Designing a minibinder against a Lactobacillus protein

The binder covers a mostly helical surface of a nucleotide modification associated domain-containing protein from Lactobacillus. This surface mixes aromatic and aliphatic side chains with charged ones, and includes a short loop.

Target sequence: MELEVSFKDISNEMTNILEEKNKAYGNSFDLTMDKWGTNVAGARLDDKINRIDGMLKDGNLVKNGESLLDNLFDLSGYSFLLIRYLVNKGVFTEDQVRKYFAVLDNQ

Starting binder, 65 residues in three helices: MSLRERLLDGFMDAVEAAYFGTKKEAKEEAEEILDLLDEHEDNKELKEMIKDAKEIAKEIYDAAQ

Modelled complex:
Amino acid sequence: MELEVSFKDISNEMTNILEEKNKAYGNSFDLTMDKWGTNVAGARLDDKINRIDGMLKDGNLVKNGESLLDNLFDLSGYSFLLIRYLVNKGVFTEDQVRKYFAVLDNQ
Amino acid sequence: MSLRERLLDGFMDAVEAAYFGTKKEAKEEAEEILDLLDEHEDNKELKEMIKDAKEIAKEIYDAAQ
């Protein structure tokens, strides 16, 4: 029997983890971004991309105790955190936000 | 590296551990930040930054218990 996941499984698990951790850790991602800016998150995204690129090129799906899956999950999680942070800070125009968030069309 | 740069690196390590790692990792990273801040507690020019950083790091540390 092989394990299979859907797009909804991946998205739901990511959302569950982020909501749980954000509550548990007092919204610390946003507080950190507020105090030091978002440039540091960009550097962390770059680090994850470089690791993923190297693992895919080498075919080494596990390196130094980290799997390719771990790095992909981290990169996706940082993206979710940044989207939520930047949208809620009002960085984007209304048209830019509404392009992706149909739930907001009645507001 | 400046204190500000060391804190920035430390907080990103702690946030990564909190959201994507283990409680043990998050506790260790937050503790390193708190130790670093203790080393500089007499720096009056950075008093406000140190106070703010302590509040955030302590919240992560306490949550990782």

All structures and effects on binding here are computed estimates, and none has been tested by experiment. Each trial alters the best design so far, called the baseline. Target residues are marked as such, and all others belong to the binder.

Trial 1 makes the change p.Glu48Gln in helix 3, where the glutamate has no lasting contact with the target. Variant and baseline are predicted to bind about the same. The glutamine makes no steady contact either, which probably explains why removing the charge matters little.

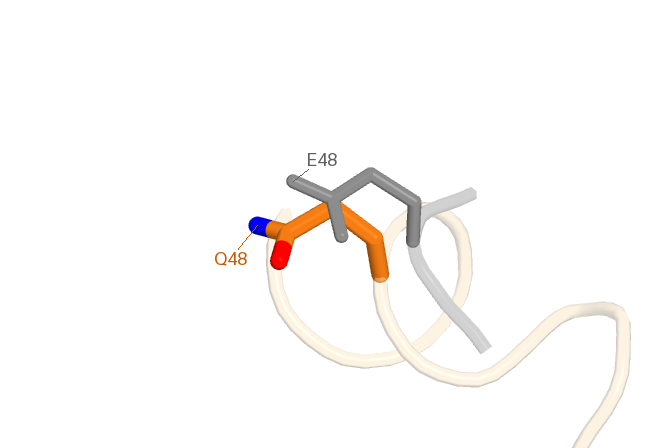
The p.Glu48Gln site, with the old side chain gray and the new one orange; target residues, otherwise blue, are too distant to appear. Only one of the repeated predictions is pictured each time, with dashes for its possible hydrogen bonds; a bond that most other predictions lack is treated as absent in the text.

Trial 2 is p.Val15Tyr + p.Asp52Asn. Val15 in helix 1 touches target Phe29, and Asp52 in helix 3 forms a salt bridge with target Lys35. The modelled binder grips about as firmly as the baseline, which stays. Tyr15 hydrogen-bonds to target Ser28, Phe29 and Thr32, but the salt bridge disappears, as do Tyr19's bonds to the target backbone. Gains and losses may cancel.

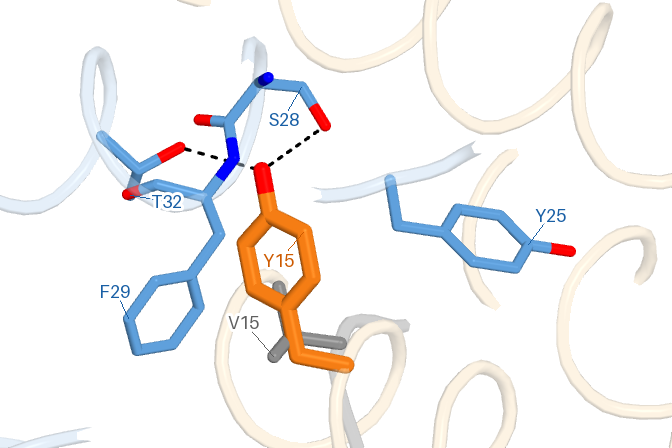
The change p.Val15Tyr beside target Tyr25, Ser28, Phe29 and Thr32.

Trial 3 is p.Ile60Phe + p.Ala64Leu, late in helix 3. Ile60 rests against target Tyr25 and Ser28, while Ala64 grazes that tyrosine. The variant loses much of its predicted affinity. Leu64 now meets target Tyr25, but Phe60 and Ala26 do not, suggesting that the added bulk disturbs how this ring is seated.

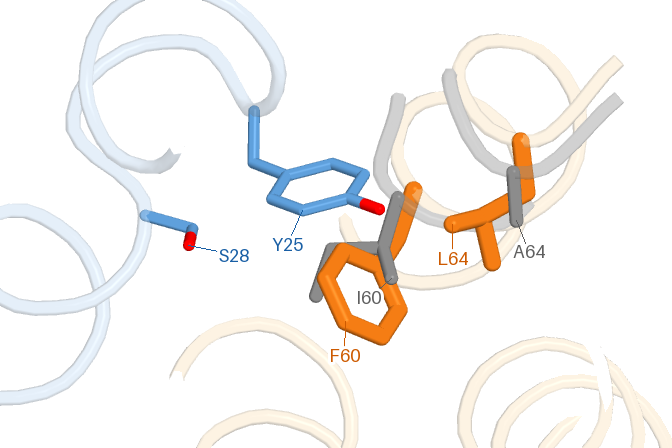
The changes p.Ile60Phe + p.Ala64Leu with target Tyr25 and Ser28.

Trial 4 replaces the same isoleucine alone, with p.Ile60Tyr. I'd call this neutral for predicted binding. Tyr60 gives up target Tyr25 but hydrogen-bonds to target Thr32 and the backbone of target Ser28, while Tyr19 loses its backbone bonds. An aromatic ring can apparently fit here, in another even trade.

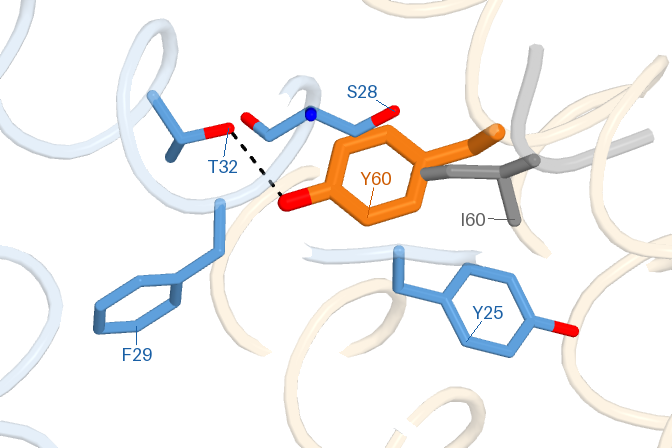
The change p.Ile60Tyr with target Tyr25, Ser28, Phe29 and Thr32.

Trial 5 is p.Phe20Pro. Phe20 ends helix 1, nestled among target Leu18, Asp74, Gly77, Tyr78 and Leu81. Following the change, the complex is predicted to be far less stable. The variant cannot be placed reliably, so its contacts are unknown. Proline probably leaves that patch uncovered and may distort the helix.

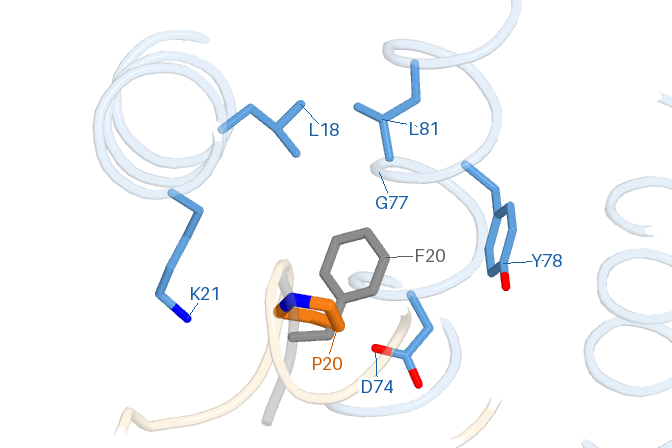
The change p.Phe20Pro near target Leu18, Asp74, Gly77, Tyr78 and Leu81.

Trial 6 is p.Glu16Tyr. Glu16 in helix 1 forms salt bridges with target Arg44 and Lys48 and a hydrogen bond with target Tyr78. The change makes predicted binding much weaker. No trustworthy arrangement emerges, but a bulky, neutral ring is unlikely to replace a carboxylate between two positive charges.

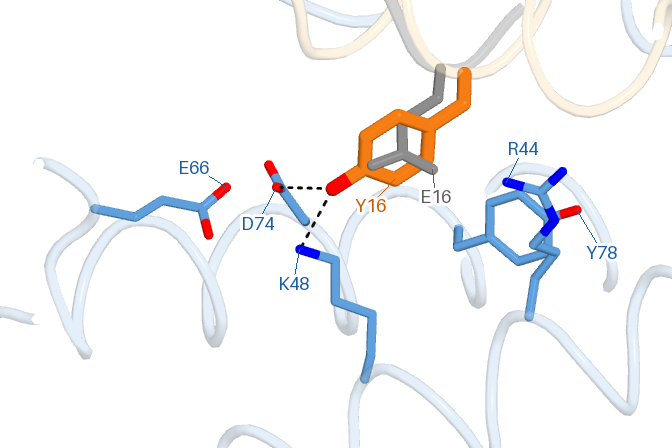
The change p.Glu16Tyr near target Arg44, Lys48, Asp74 and Tyr78.

Trial 7, p.Glu16Asp + p.Tyr19Arg, shortens that glutamate and replaces a nearby tyrosine. Tyr19 touches target Lys21, Asn22, Phe29 and Leu81, and hydrogen-bonds to target Asn22 and the backbone of target Ser28 and Phe29. Against the baseline, the variant is predicted to bind more weakly. Asp16 keeps target Arg44 and Tyr78 but misses target Lys48. Arg19 bonds to target Leu18 and Asn22, loses target Phe29, and lies near the like charge of target Arg84. Either change could be responsible.

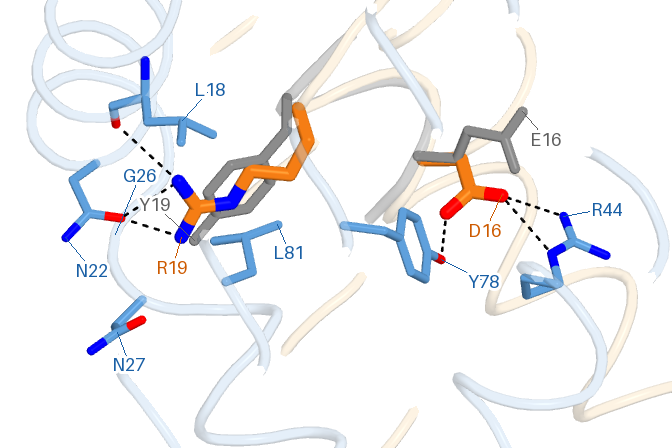
The changes p.Glu16Asp + p.Tyr19Arg with target Leu18, Asn22, Arg44, Tyr78 and Leu81.

Trial 8 is p.Arg4Glu, early in helix 1, where the arginine lies against target Trp36. It yields a binder expected to grip more firmly, and this becomes the baseline. Glu4 only brushes the tryptophan, so contacts do not explain the gain. A negative charge near a helix's amino terminus may stabilize the helix itself.

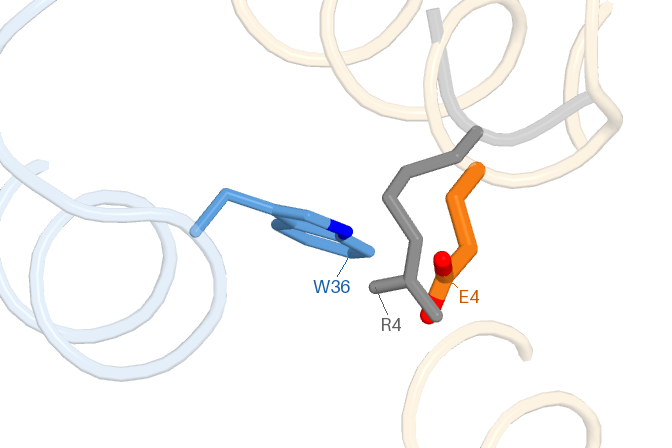
The change p.Arg4Glu beside target Trp36.

Trial 9 is p.Leu8Met + p.Ala63Gly. Leu8 in helix 1 contacts target Trp36 and Val40, and Ala63 in helix 3 contacts target Tyr25. The variant gains greatly in predicted affinity, and both changes carry forward. Met8 keeps the same partners, while Gly63 hardly reaches target Ala24 and Tyr25. Elsewhere, Met12, Val15 and Ile56 pick up target Ala41, Thr32 and Lys35, respectively. A flexible methionine or extra room at position 63 might let the helices settle better.

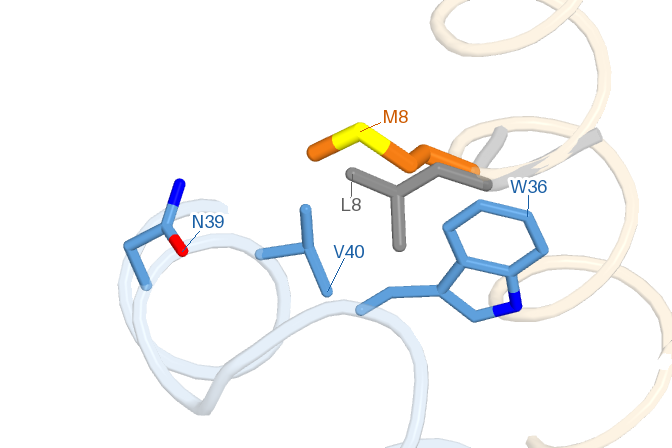
The change p.Leu8Met with target Trp36, Asn39 and Val40.

Trial 10 is p.Val15Phe, at a valine now touching target Phe29 and Thr32. I'd call it a loser for predicted binding, by a wide margin. Phe15 adds target Ser28, but Tyr19 loses its bond there and Glu16 no longer lies against target Tyr78. The ring may crowd its neighbours without the compensating hydrogen bonds that tyrosine makes in trial 2, on a different background.

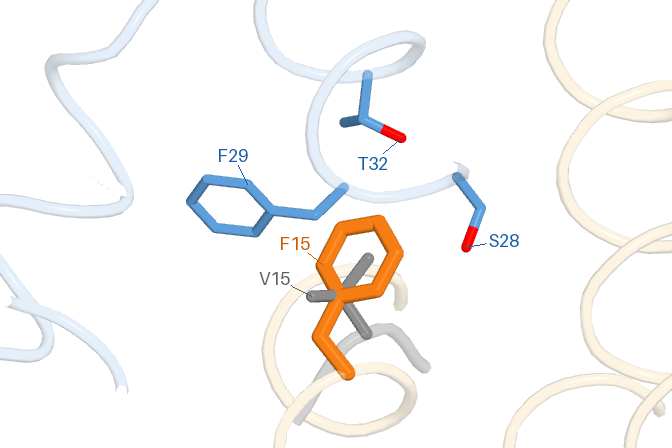
The change p.Val15Phe with target Ser28, Phe29 and Thr32.

Trial 11 is p.Leu7Tyr + p.Tyr19Leu. Leu7 in helix 1 leans on target Trp36, and Tyr19 holds its bonds to target Asn22, Ser28 and Phe29. The resulting complex is computed to be far less stable. Tyr7 finds no steady partner, and Leu19 retains only nonpolar contact with target Phe29 and Leu81. The missing hydrogen bonds are a plausible cause, though position 7 may contribute.

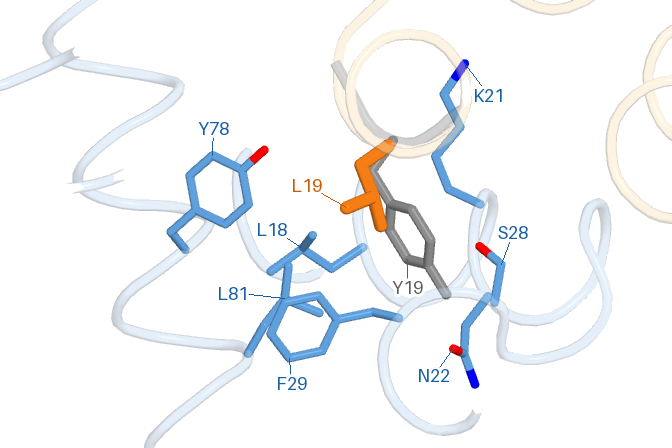
The change p.Tyr19Leu with target Lys21, Asn22, Ser28, Phe29 and Leu81.

Trial 12 is p.Phe11Leu + p.Glu59Lys. Phe11 in helix 1 touches target Trp36, and Glu59 in helix 3 touches Gly26 in the target's loop. The pair makes predicted binding stronger and joins the baseline. Both contacts survive, Lys59 also reaches target Leu31, and Gly21 gains a backbone hydrogen bond to target Lys21, although Met12 loses some packing. A small repositioning may explain the gain, but neither change can claim it alone.

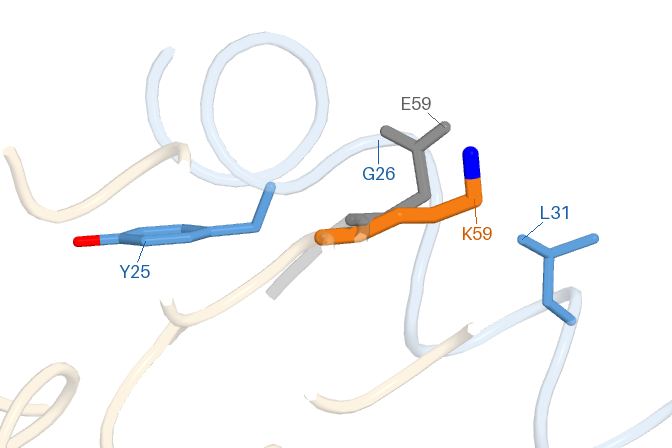
The change p.Glu59Lys with target Tyr25, Gly26 and Leu31.

Trial 13 is p.Leu11Met + p.Gly63Phe. Leu11 sits against target Trp36, and Gly63 skims target Ala24 and Tyr25. Compared with the baseline, the variant is predicted to bind far more weakly. Met11 keeps the tryptophan, and Phe63 presses on both of glycine's neighbours. More contact need not mean a better fit: crowding at position 63 is the likelier cause, though it is not isolated.

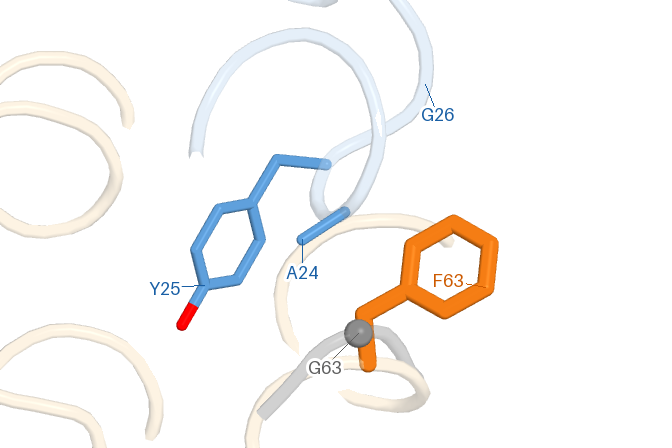
The change p.Gly63Phe with target Ala24, Tyr25 and Gly26.

Trial 14 is p.Phe20Leu + p.Ala26Leu. Phe20 covers target Asp74, Gly77, Tyr78 and Leu81, and Ala26 in helix 2 touches target Tyr25. The modelled binder grips less firmly. Leu20 exchanges target Leu81 for target Phe73, Leu26 stays on the tyrosine, and Gly21 loses its hydrogen bond. Either the missing ring or the added bulk could be costly.

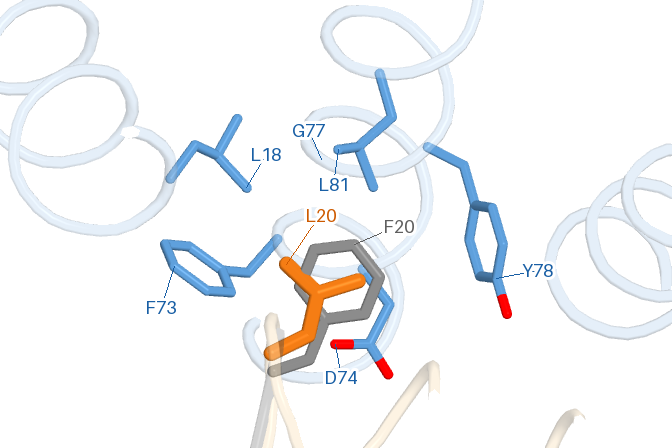
The change p.Phe20Leu with target Phe73, Asp74, Gly77, Tyr78 and Leu81.

Trial 15 is p.Met8Leu + p.Leu11Tyr. Both old residues contact target Trp36, and Met8 also contacts target Val40. The variant roughly keeps its predicted affinity, so the baseline stands. Leu8 loses the valine, while Tyr11 adds a hydrogen bond to target Thr32. That bond may compensate, or methionine may contribute little to the gain in trial 9.

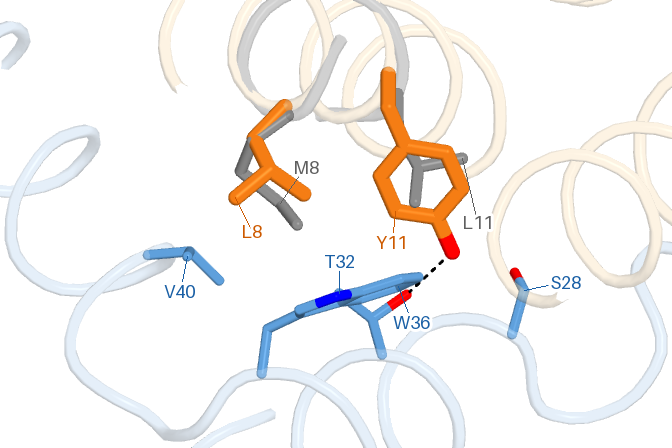
The changes p.Met8Leu + p.Leu11Tyr with target Ser28, Thr32, Trp36 and Val40.

Trial 16 applies p.Phe20Leu alone, removing the ring from the patch around target Gly77. I'd call it neutral for predicted binding, and it is not kept. Leu20 still covers target Asp74, Gly77 and Tyr78, which seems sufficient. This points to p.Ala26Leu as the liability in trial 14, perhaps through crowding of target Tyr25.

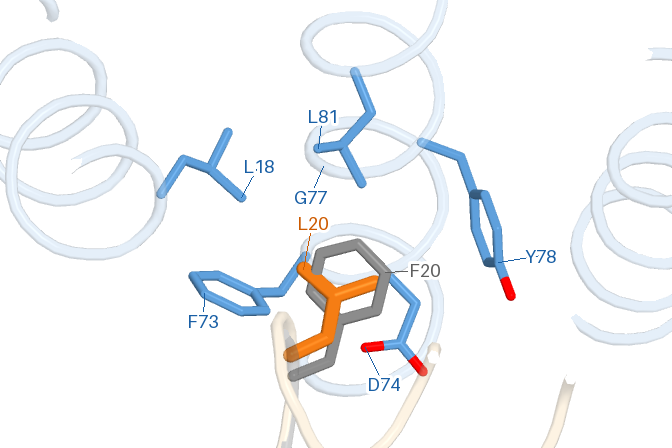
The single change p.Phe20Leu with target Asp74, Gly77, Tyr78 and Leu81.

Trial 17 is p.Asp9Pro + p.Gly63Arg. Asp9 in helix 1 holds target Arg44 through a salt bridge and a backbone hydrogen bond, while Gly63 only grazes target Ala24 and Tyr25. Following these changes, the modelled complex is less stable. Pro9 loses both bonds and may bend the helix. Arg63 bonds to the backbone of target Ala24 but puts bulk against target Tyr25, so both changes are suspects.

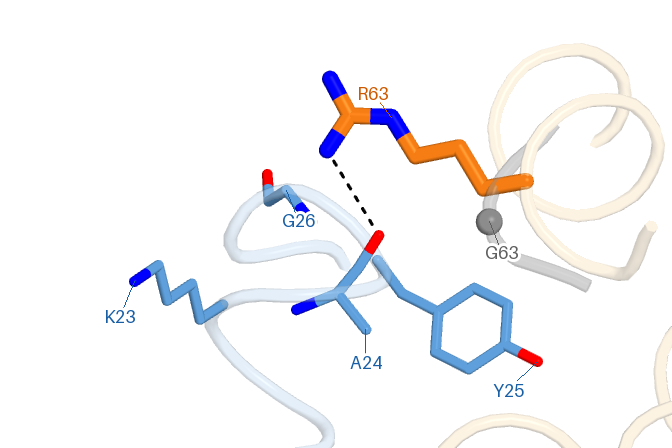
The change p.Gly63Arg with target Lys23, Ala24, Tyr25 and Gly26.

The best design is the one from trial 12, carrying p.Arg4Glu + p.Leu8Met + p.Phe11Leu + p.Glu59Lys + p.Ala63Gly. It is predicted to bind far better than the start, with a confidently modelled interface.

Final sequence: MSLEERLMDGLMDAVEAAYFGTKKEAKEEAEEILDLLDEHEDNKELKEMIKDAKEIAKKIYDGAQ

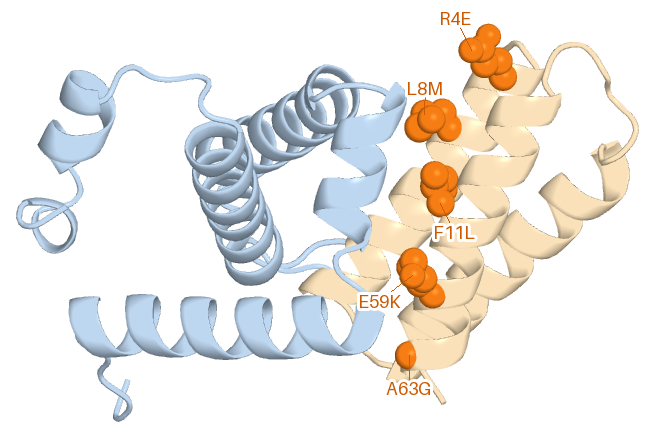
The final complex, with the target pale blue, the binder pale orange and side chains that differ from the start as orange spheres.

For this target, the predictions favor an interface carried largely by helix 1. Acidic residues at positions 9, 13 and 16 meet target Arg44, with glutamate at 16 long enough to reach target Lys48 too. Tyrosine at 19 supplies both packing and hydrogen bonds, and position 20 takes a sizeable hydrophobic residue, phenylalanine or leucine. Nonpolar side chains at 8, 11, 12 and 56 cover the region around target Trp36 and Val40. Glutamate is favored at 4, as is lysine at 59 when paired with leucine at 11.

Around target Tyr25, the predictions favor small residues: alanine at 26 and glycine at 63. They argue against bulk there and possibly at 64, although this evidence comes from paired changes. They also disfavor phenylalanine at 15, proline in helix 1, and giving up the polar contacts of Glu16 or Tyr19.